# Mutating a minibinder against a bacterial HIT domain-containing protein

The target is a bacterial HIT domain-containing protein: MDFLFTPWRRQYVVEGARETGCVFCRLAEQPDDQLLAGEHWYLALNAYPYCSGGVMLISRTHKSWLGELPAAALAELTPLLARVEAALRRAYRPEGMNLGINFGVAGGAGIPGHLHVHLLPRWGGDTNFMTTVGGLRIVPEDPAESFARLAAALAADATA

The starting minibinder is: SLFDELMSDGEISEAIAMPGKEGGINVLILARFDDKNIFLRARVPPDGPSAITVEPEEPDDTISEELKQKIKDAIEEVLNQ

Folding the sequences together gives this model.
Amino acid sequence: MDFLFTPWRRQYVVEGARETGCVFCRLAEQPDDQLLAGEHWYLALNAYPYCSGGVMLISRTHKSWLGELPAAALAELTPLLARVEAALRRAYRPEGMNLGINFGVAGGAGIPGHLHVHLLPRWGGDTNFMTTVGGLRIVPEDPAESFARLAAALAADATA
Amino acid sequence: SLFDELMSDGEISEAIAMPGKEGGINVLILARFDDKNIFLRARVPPDGPSAITVEPEEPDDTISEELKQKIKDAIEEVLNQ
Repeated sequence: MDFLFTPWRRQYVVEGARETGCVFCRLAEQPDDQLLAGEHWYLALNAYPYCSGGVMLISRTHKSWLGELPAAALAELTPLLARVEAALRRAYRPEGMNLGINFGVAGGAGIPGHLHVHLLPRWGGDTNFMTTVGGLRIVPEDPAESFARLAAALAADATA
Repeated sequence: SLFDELMSDGEISEAIAMPGKEGGINVLILARFDDKNIFLRARVPPDGPSAITVEPEEPDDTISEELKQKIKDAIEEVLNQ
């Protein structure tokens, strides 16, 4: 088993992570695209159709693993997760939620070089959308509406 | 998919879709061209994918129109699924 150096993979290898660029590093510098800006993390909506209301808490530090982050970043994470969970519950009233991190390509990470935490609201009746539409798939919400709804839910959290 | 081909050919390495503030979708793309990384932003207007634009985040006249069109086509493929 030797897939160490495929031709296409060598074309992606560049020097230094910061000099090669990273979309999550770039987004960290673009507050207008952020739902929430913490000191060590920021929140972004993933607008690709797979993610109905799915969000990501993205580390501001370009590191792949939790143990590589500063202690202050780890300490900030749990309160941010609780705040985002509450906002998702207010905005969507989901029946459940997934919280998880994919580490590395083998763990299913889409951008394995930069740590990000997924939160996904869930409903047990996903098949009801298909039967209700009569064979058509209804996207429940436009991504811009999702952004506005979540931004409002985050701003309305006066109990913080 | 057309995105898989772009990734395999080394023309792009990362992409993330975000909501547009005035509606639609913005896609932030990391392209590899002429031994440098260039950030591109694709804008998908709310009214339809036929008006997709792809422009560099910083002014850069080295990005080929062919690459921009490939990215437009890849985004259209995803949106039509």

All structures and binding outcomes here are computed, not measured.

## Design 1: P46->K and V78->T

The variant with P46->K and V78->T is compared with the starting sequence, and its predicted binding is better. In a binder loop, P46 has no lasting contact with the target, whereas K46 grazes target D142, a plausible charge match. In helix 2, V78 rests against target Y48, while the more polar threonine only brushes target Y48 and Y50.

The binder also shifts, and its R32 gains a hydrogen bond to the backbone of target G21. Either mutation could be responsible. Both enter the parent sequence, the best so far, on which the next design is built.

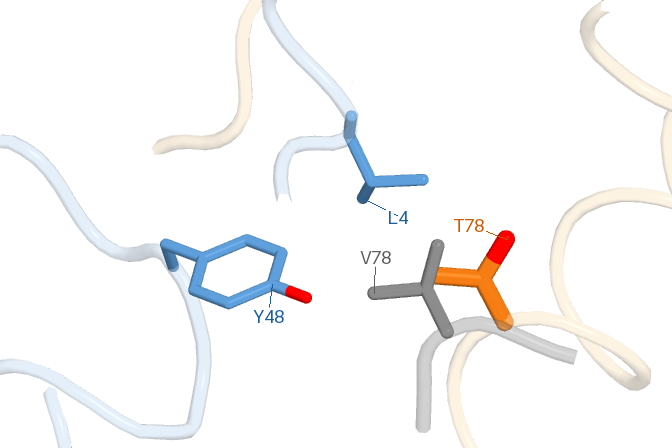
Binder V78->T, with the old side chain in gray, the new one in orange, and target L4 and Y48 in blue. Dashes in these pictures mark polar contacts in a single prediction; a bond that most other predictions lack is treated as absent in the text.

## Design 2: E11->L and T78->V

The E11->L and T78->V mutations reduce predicted affinity for the target. Binder loop position 11 makes no persistent contact as either residue. Valine at 78 recovers its packing against target Y48, but the bond from binder R32 to target G21 disappears. That loss may outweigh the regained packing. The parent sequence stays as it is.

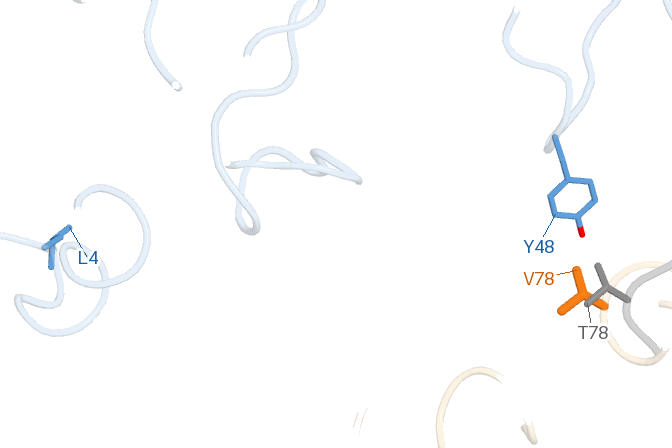
Binder T78->V beside target L4 and Y48.

## Design 3: E11->L, L30->H and F39->V

Here's the takeaway for E11->L, L30->H and F39->V: predicted binding improves. On binder strand 2, L30 simply leans on target G21. Histidine, whose ring nitrogens can donate and accept hydrogen bonds, bonds to the backbone of target G21 and V23 and packs against target C22, V23 and I111. On strand 3, the smaller V39 keeps the phenylalanine's contacts with target C22, V23 and R26 and adds G21. Binder L11 still has no steady partner.

The binder settles differently. Its helix 1 meets target Y48 through F3, D4 and M7, while its E14 lets go of target V23 and its A17 loses a backbone bond to target A47. The histidine is an attractive explanation for the gain, but it is not tested alone. All three mutations are carried forward.

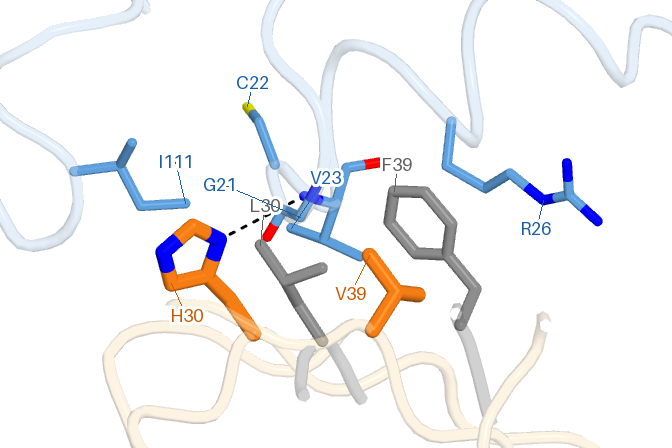
Binder F39->V and L30->H with target G21, C22, V23, R26 and I111.

## Design 4: E58->D and T78->V

Set against the parent sequence, the variant with E58->D and T78->V is predicted to bind about equally well. Binder loop residue E58 only skims target R26, and the shorter aspartate loses even that. At binder position 78, threonine lies against target Y50 and valine against target Y48. Dropping a marginal contact and trading one tyrosine for another may simply change little. Neither mutation is kept.

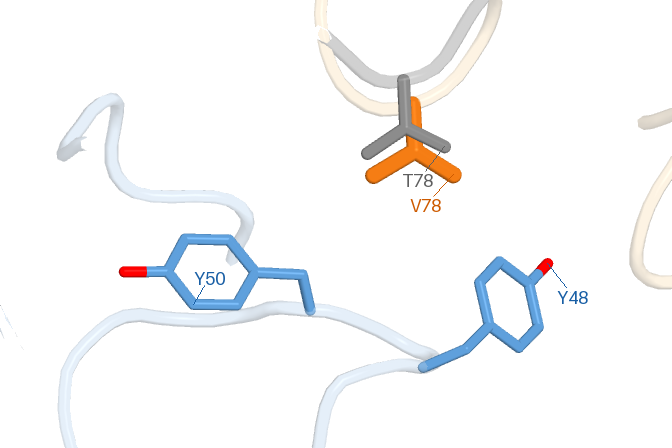
Binder T78->V with target Y48 and Y50.

## Design 5: P19->N and E57->N

The P19->N and E57->N mutations sharply reduce predicted affinity. The variant cannot be placed reliably on the target, so only the old contacts offer clues. Binder P19, on strand 1, sits against target F147, and binder E57, in a loop, forms a salt bridge with target R26. Asparagine supplies neither proline's rigid nonpolar ring nor glutamate's charge, so either loss could matter. The parent sequence stands.

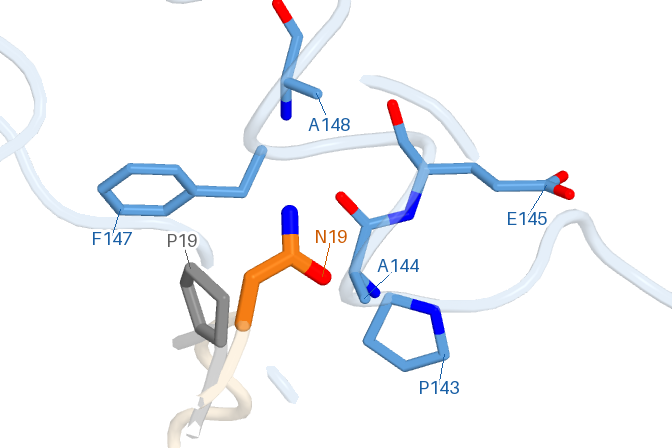
Binder P19->N laid onto the parent's pose, near target P143, A144 and F147.

## Design 6: M18->F, H30->I and T78->M

For M18->F, H30->I and T78->M, the takeaway is that modelled binding deteriorates greatly, with no dependable bound arrangement. Isoleucine cannot reproduce the hydrogen bonds from binder H30 to target G21 and V23. The flexible M18 on binder strand 1 fits against target D33 and F147, where a rigid ring may be awkward, and methionine lengthens the side chain facing target Y50. These effects cannot be separated, and all three mutations are discarded.

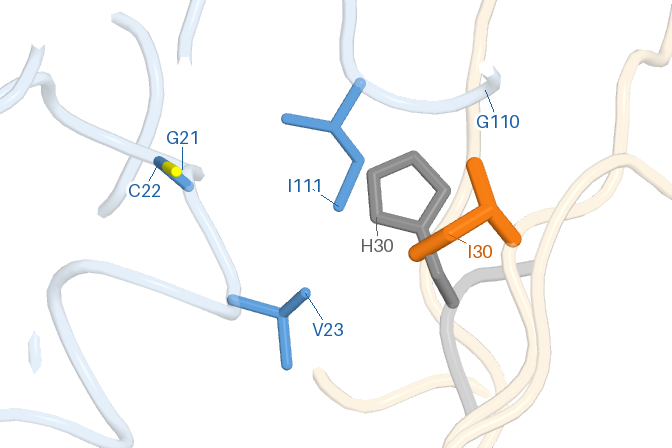
Binder H30->I with target G21, C22, V23, G110 and I111.

## Design 7: S13->A and H30->L

The variant with S13->A and H30->L is weighed against the parent sequence, and its predicted binding is far worse. Its position on the target is uncertain. Both mutations remove side-chain hydrogen bonds to the target backbone: from binder S13 to target G110, and from binder H30 to target G21 and V23. The starting binder accommodates L30, so any need for histidine may depend on the shifted pose or on its neighbours. Neither mutation is retained.

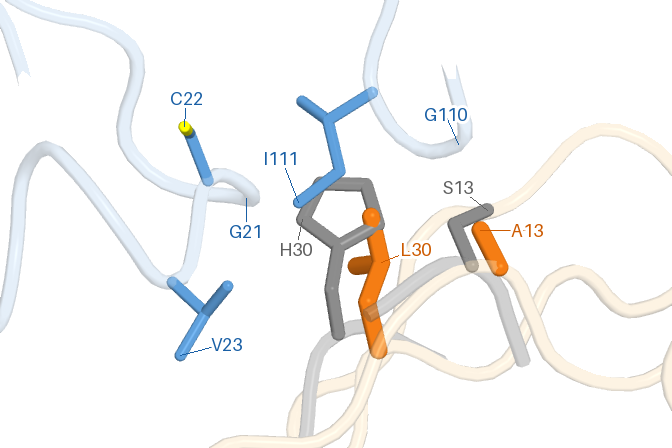
Binder H30->L and S13->A with target G21, V23, G110 and I111.

## Design 8: F3->L, I16->W and Q81->S

Together, F3->L, I16->W and Q81->S greatly lower expected affinity, and no convincing complex emerges. Binder I16, on strand 1, nestles against the hydrophobic target residues V23, F24 and L27, where tryptophan may be too bulky. Leucine at binder position 3 removes an aromatic partner for target Y48. The binder's terminal Q81 has no regular contact, making it the least likely cause. The parent sequence is unchanged.

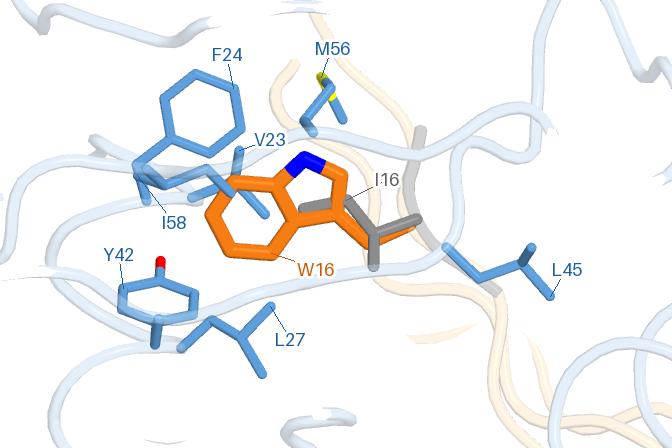
Binder I16->W overlaid on the parent's pose, with target residues including V23, F24 and L27.

## Design 9: D4->M, E14->L and E57->R

The upshot of D4->M, E14->L and E57->R is that predicted binding falls steeply, leaving no trustworthy pose. Three acidic binder residues go at once. D4 hydrogen-bonds to target Y48, E14 bonds to target H116 while lying against F24, G110 and I111, and E57 pairs with target R26. Methionine and leucine are poor replacements for those hydrogen bonds, and arginine would put like charges together. None is adopted.

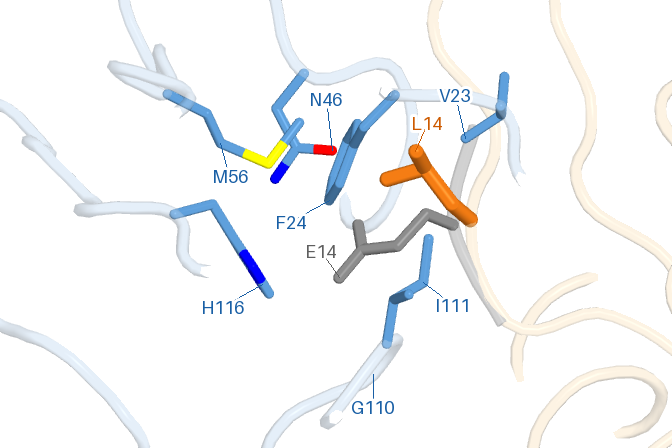
Binder E14->L laid onto the parent's pose, near target F24, G110, I111 and H116.

## Design 10: D4->W and N37->L

Compared with the parent sequence, the variant with D4->W and N37->L is predicted to bind far worse, and its placement is unresolved. Tryptophan puts a large ring where binder D4 hydrogen-bonds to target Y48. On strand 3, binder N37 lies against target G21, and since glycine presents mostly backbone, a polar neighbour may suit it better than leucine. Both mutations are dropped.

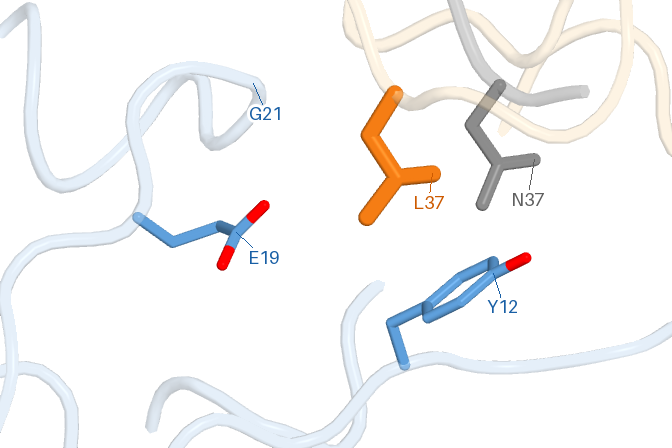
Binder N37->L with target Y12, E19 and G21.

## Design 11: V27->I and T78->V

The V27->I and T78->V mutations enhance predicted affinity. The contacts do not explain why: binder position 27, on strand 2, grazes target A47 before and after, and position 78 stays against target Y50.

Both join the parent sequence. Notice that T78->V has now appeared in a worse, an equivalent and a better design, so its companions or the surrounding sequence probably matter more than the valine itself.

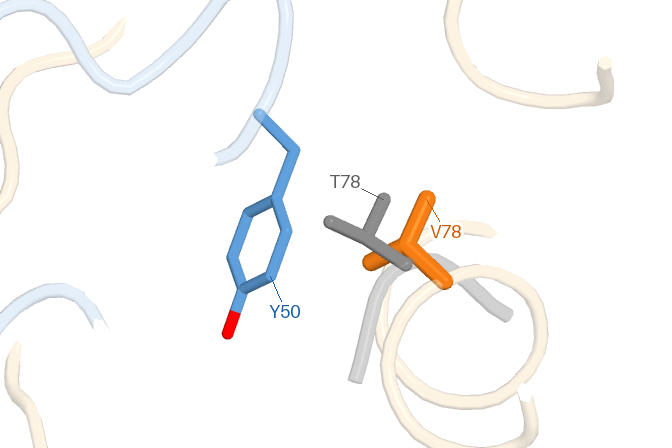
Binder T78->V beside target Y50.

## Design 12: I25->R, L28->F and E57->L

Here's the takeaway for I25->R, L28->F and E57->L: computed binding deteriorates severely. On binder strand 2, I25 contacts target D142 and P143, and arginine keeps P143 while forming a salt bridge with D142. However, binder L28 touches both target V23 and L27, whereas phenylalanine retains only L27. Binder L57 still leans on target R26 but cannot pair with its charge.

Elsewhere, binder M18 gains target L27 and binder V78 loses target Y50. The new salt bridge apparently cannot offset the losses, and the design is set aside.

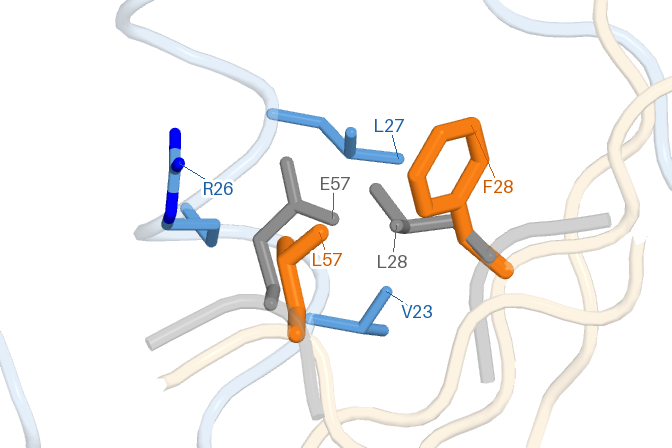
Binder L28->F and E57->L with target V23, R26 and L27.

## Design 13: D4->L and L28->V

The variant with D4->L and L28->V is judged against the parent sequence, and its modelled binding is far worse. No reliable complex is available to inspect. Leucine at binder position 4 cannot hydrogen-bond through its side chain to target Y48, and valine at 28 may be too short to span target V23 and L27 as leucine does. Neither mutation goes forward.

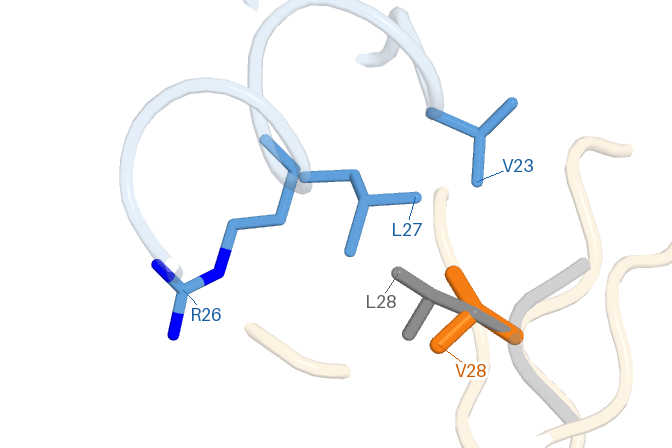
Binder L28->V placed on the parent's pose, with target V23, R26 and L27.

## Design 14: F3->K and M18->L

The F3->K and M18->L mutations strongly reduce predicted affinity. Binder K3 still lies against target Y48, though without an aromatic face. Binder L18 keeps the methionine's contact with target D33 but loses F147.

The changes spread: binder I16 trades target V23 for A44, binder L28 loses target L27, and binder E57 stops packing against target R26. This suggests a looser fit across the interface. The parent sequence is retained.

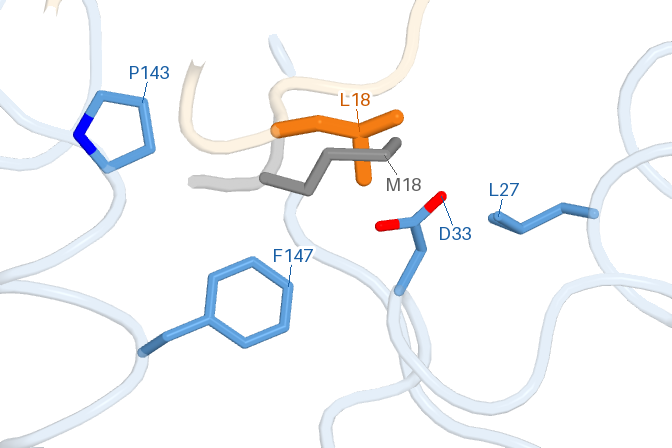
Binder M18->L with target L27, D33, P143 and F147.

## Design 15: E14->R, A17->F and I29->Q

With E14->R, A17->F and I29->Q, the result is a large drop in predicted binding and no credible docked structure. Arginine reverses the charge of binder E14, the partner of target H116. Binder A17 bonds backbone to backbone with target L45 and tucks against A47 and P143, so phenylalanine might wedge the chains apart. Binder I29 hardly reaches target V23, and glutamine there could instead affect the binder's own fold. All three are left behind.

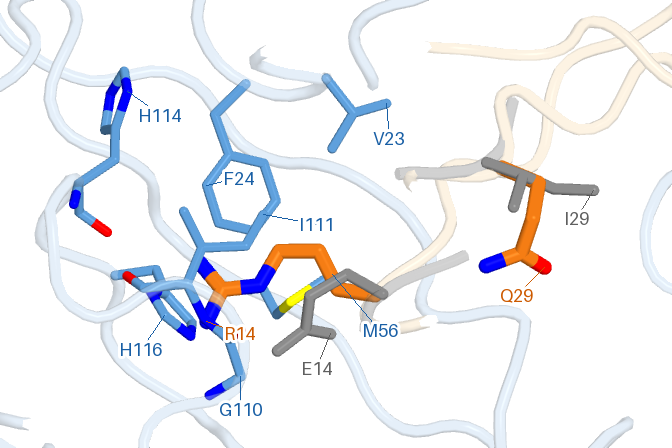
Binder E14->R and I29->Q laid onto the parent's pose, near target V23, F24, I111 and H116.

## Design 16: D4->R and M7->T

Next to the parent sequence, the variant with D4->R and M7->T is predicted to bind worse. Both positions lie on binder helix 1. Arginine replaces the aspartate's hydrogen bond to target Y48 with glancing contacts to target Y48, G134 and G135. The short threonine scarcely reaches the same tyrosine, against which methionine packs. Binder I16 gains target A44, but the reduced contact with the tyrosine probably counts for more. Neither mutation is kept.

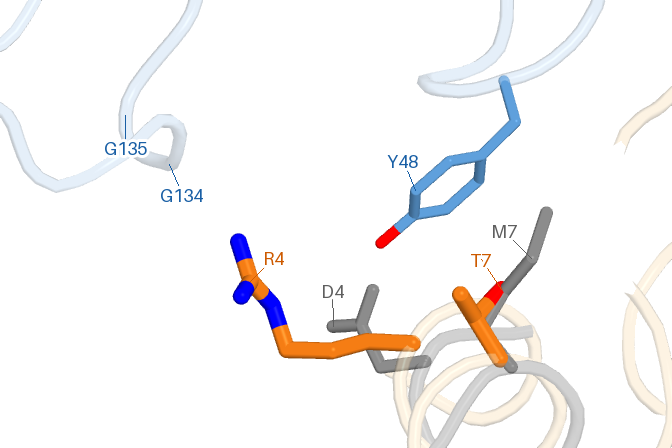
Binder D4->R and M7->T with target Y48, G134 and G135.

## Design 17: M18->L and H30->I

The M18->L and H30->I mutations cut expected affinity drastically. Binder I30 still touches target V23 and I111, but loses C22 and both hydrogen bonds to the target backbone. Binder L18 keeps target D33 and swaps F147 for L27.

The binder moves, so that its E14 bonds to the backbone of target G110, and its A15 and I25 gain packing against target A47 and A144. Meanwhile its E14, L28 and N37 lose target F24, V23 and G21, respectively. The new contacts seem a poor exchange for the old, and the parent sequence stays.

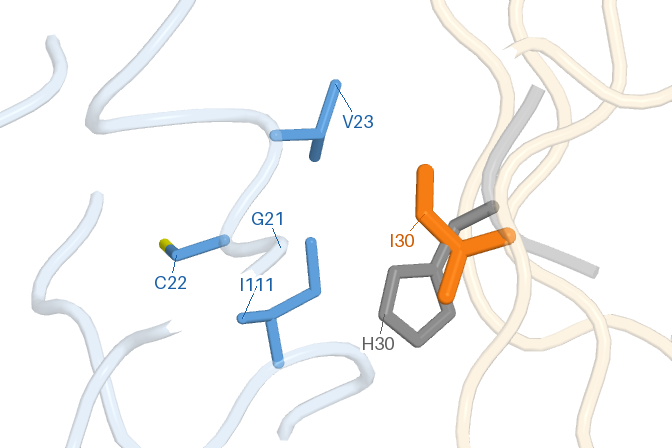
Binder H30->I with target G21, C22, V23 and I111.

## Design 18: I16->W and K21->R

The takeaway for I16->W and K21->R is that predicted binding deteriorates greatly, with no well-defined pose. Binder loop residue K21 only brushes target D32, and arginine preserves its charge. Suspicion therefore falls on tryptophan crowding target V23, F24 and L27, where isoleucine fits. Design 8 agrees, although neither isolates I16->W. Both mutations are discarded.

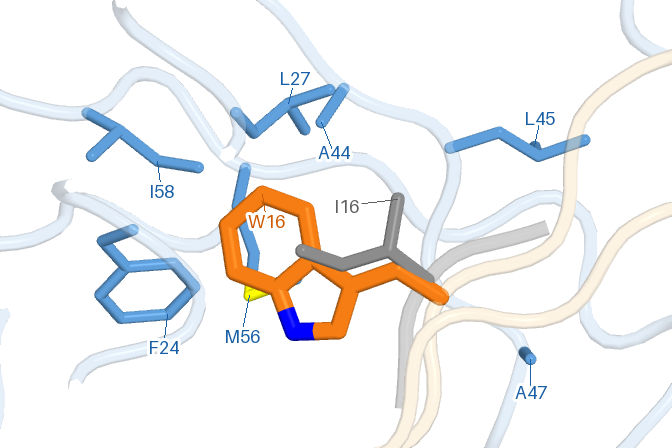
Binder I16->W overlaid on the parent's pose, near target F24, L27, A44 and M56.

## What this target wants from a binder

Design 11 is the best overall and is predicted to bind far better than the start, with a confidently modelled interface. It carries E11->L, V27->I, L30->H, F39->V and P46->K, with position 78 back at its original valine.

Its sequence is: SLFDELMSDGLISEAIAMPGKEGGINILIHARFDDKNIVLRARVPKDGPSAITVEPEEPDDTISEELKQKIKDAIEEVLNQ

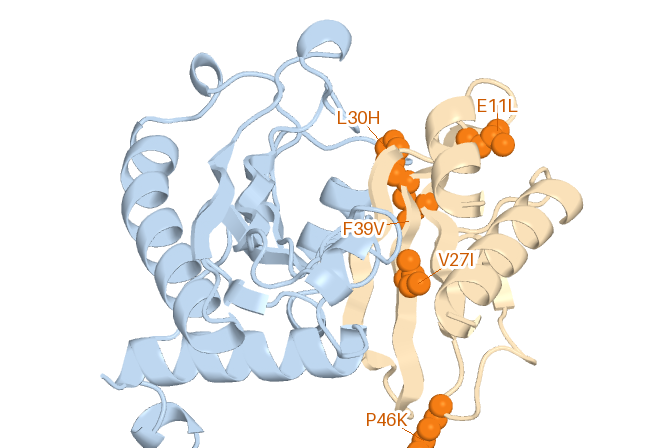
The final complex, with the target in pale blue, the binder in pale orange and the side chains that differ from the start as orange spheres.

Because mutations always come in groups, preferences at single positions are inferences. The predictions favor a binder whose strand 1 pairs with the target backbone, joining binder A15 to target A47 and binder A17 to target L45. Around this pairing, they favor moderately sized nonpolar side chains: binder I16 and L28 against target V23 and L27, binder M18 and P19 against target F147, and binder I25 against target P143.

They also favor specific polar partners. Binder H30 bonds to the backbone of target G21 and V23, with the compact V39 and N37 packing alongside it. Binder S13 and E14 bond to target G110 and H116, and the acidic binder E57 pairs with target R26. Target Y48 appears best served by the aromatic F3, hydrogen-bonding D4 and long M7 of binder helix 1. Binder position 78 accepts valine or threonine.

The predictions disfavor designs that put bulky aromatics at binder positions 16, 17, 18 or 28, replace H30 with an aliphatic residue in this pose, or give up the acids at 4, 14 or 57. They favor keeping this fitted network intact over gaining a new contact at its expense.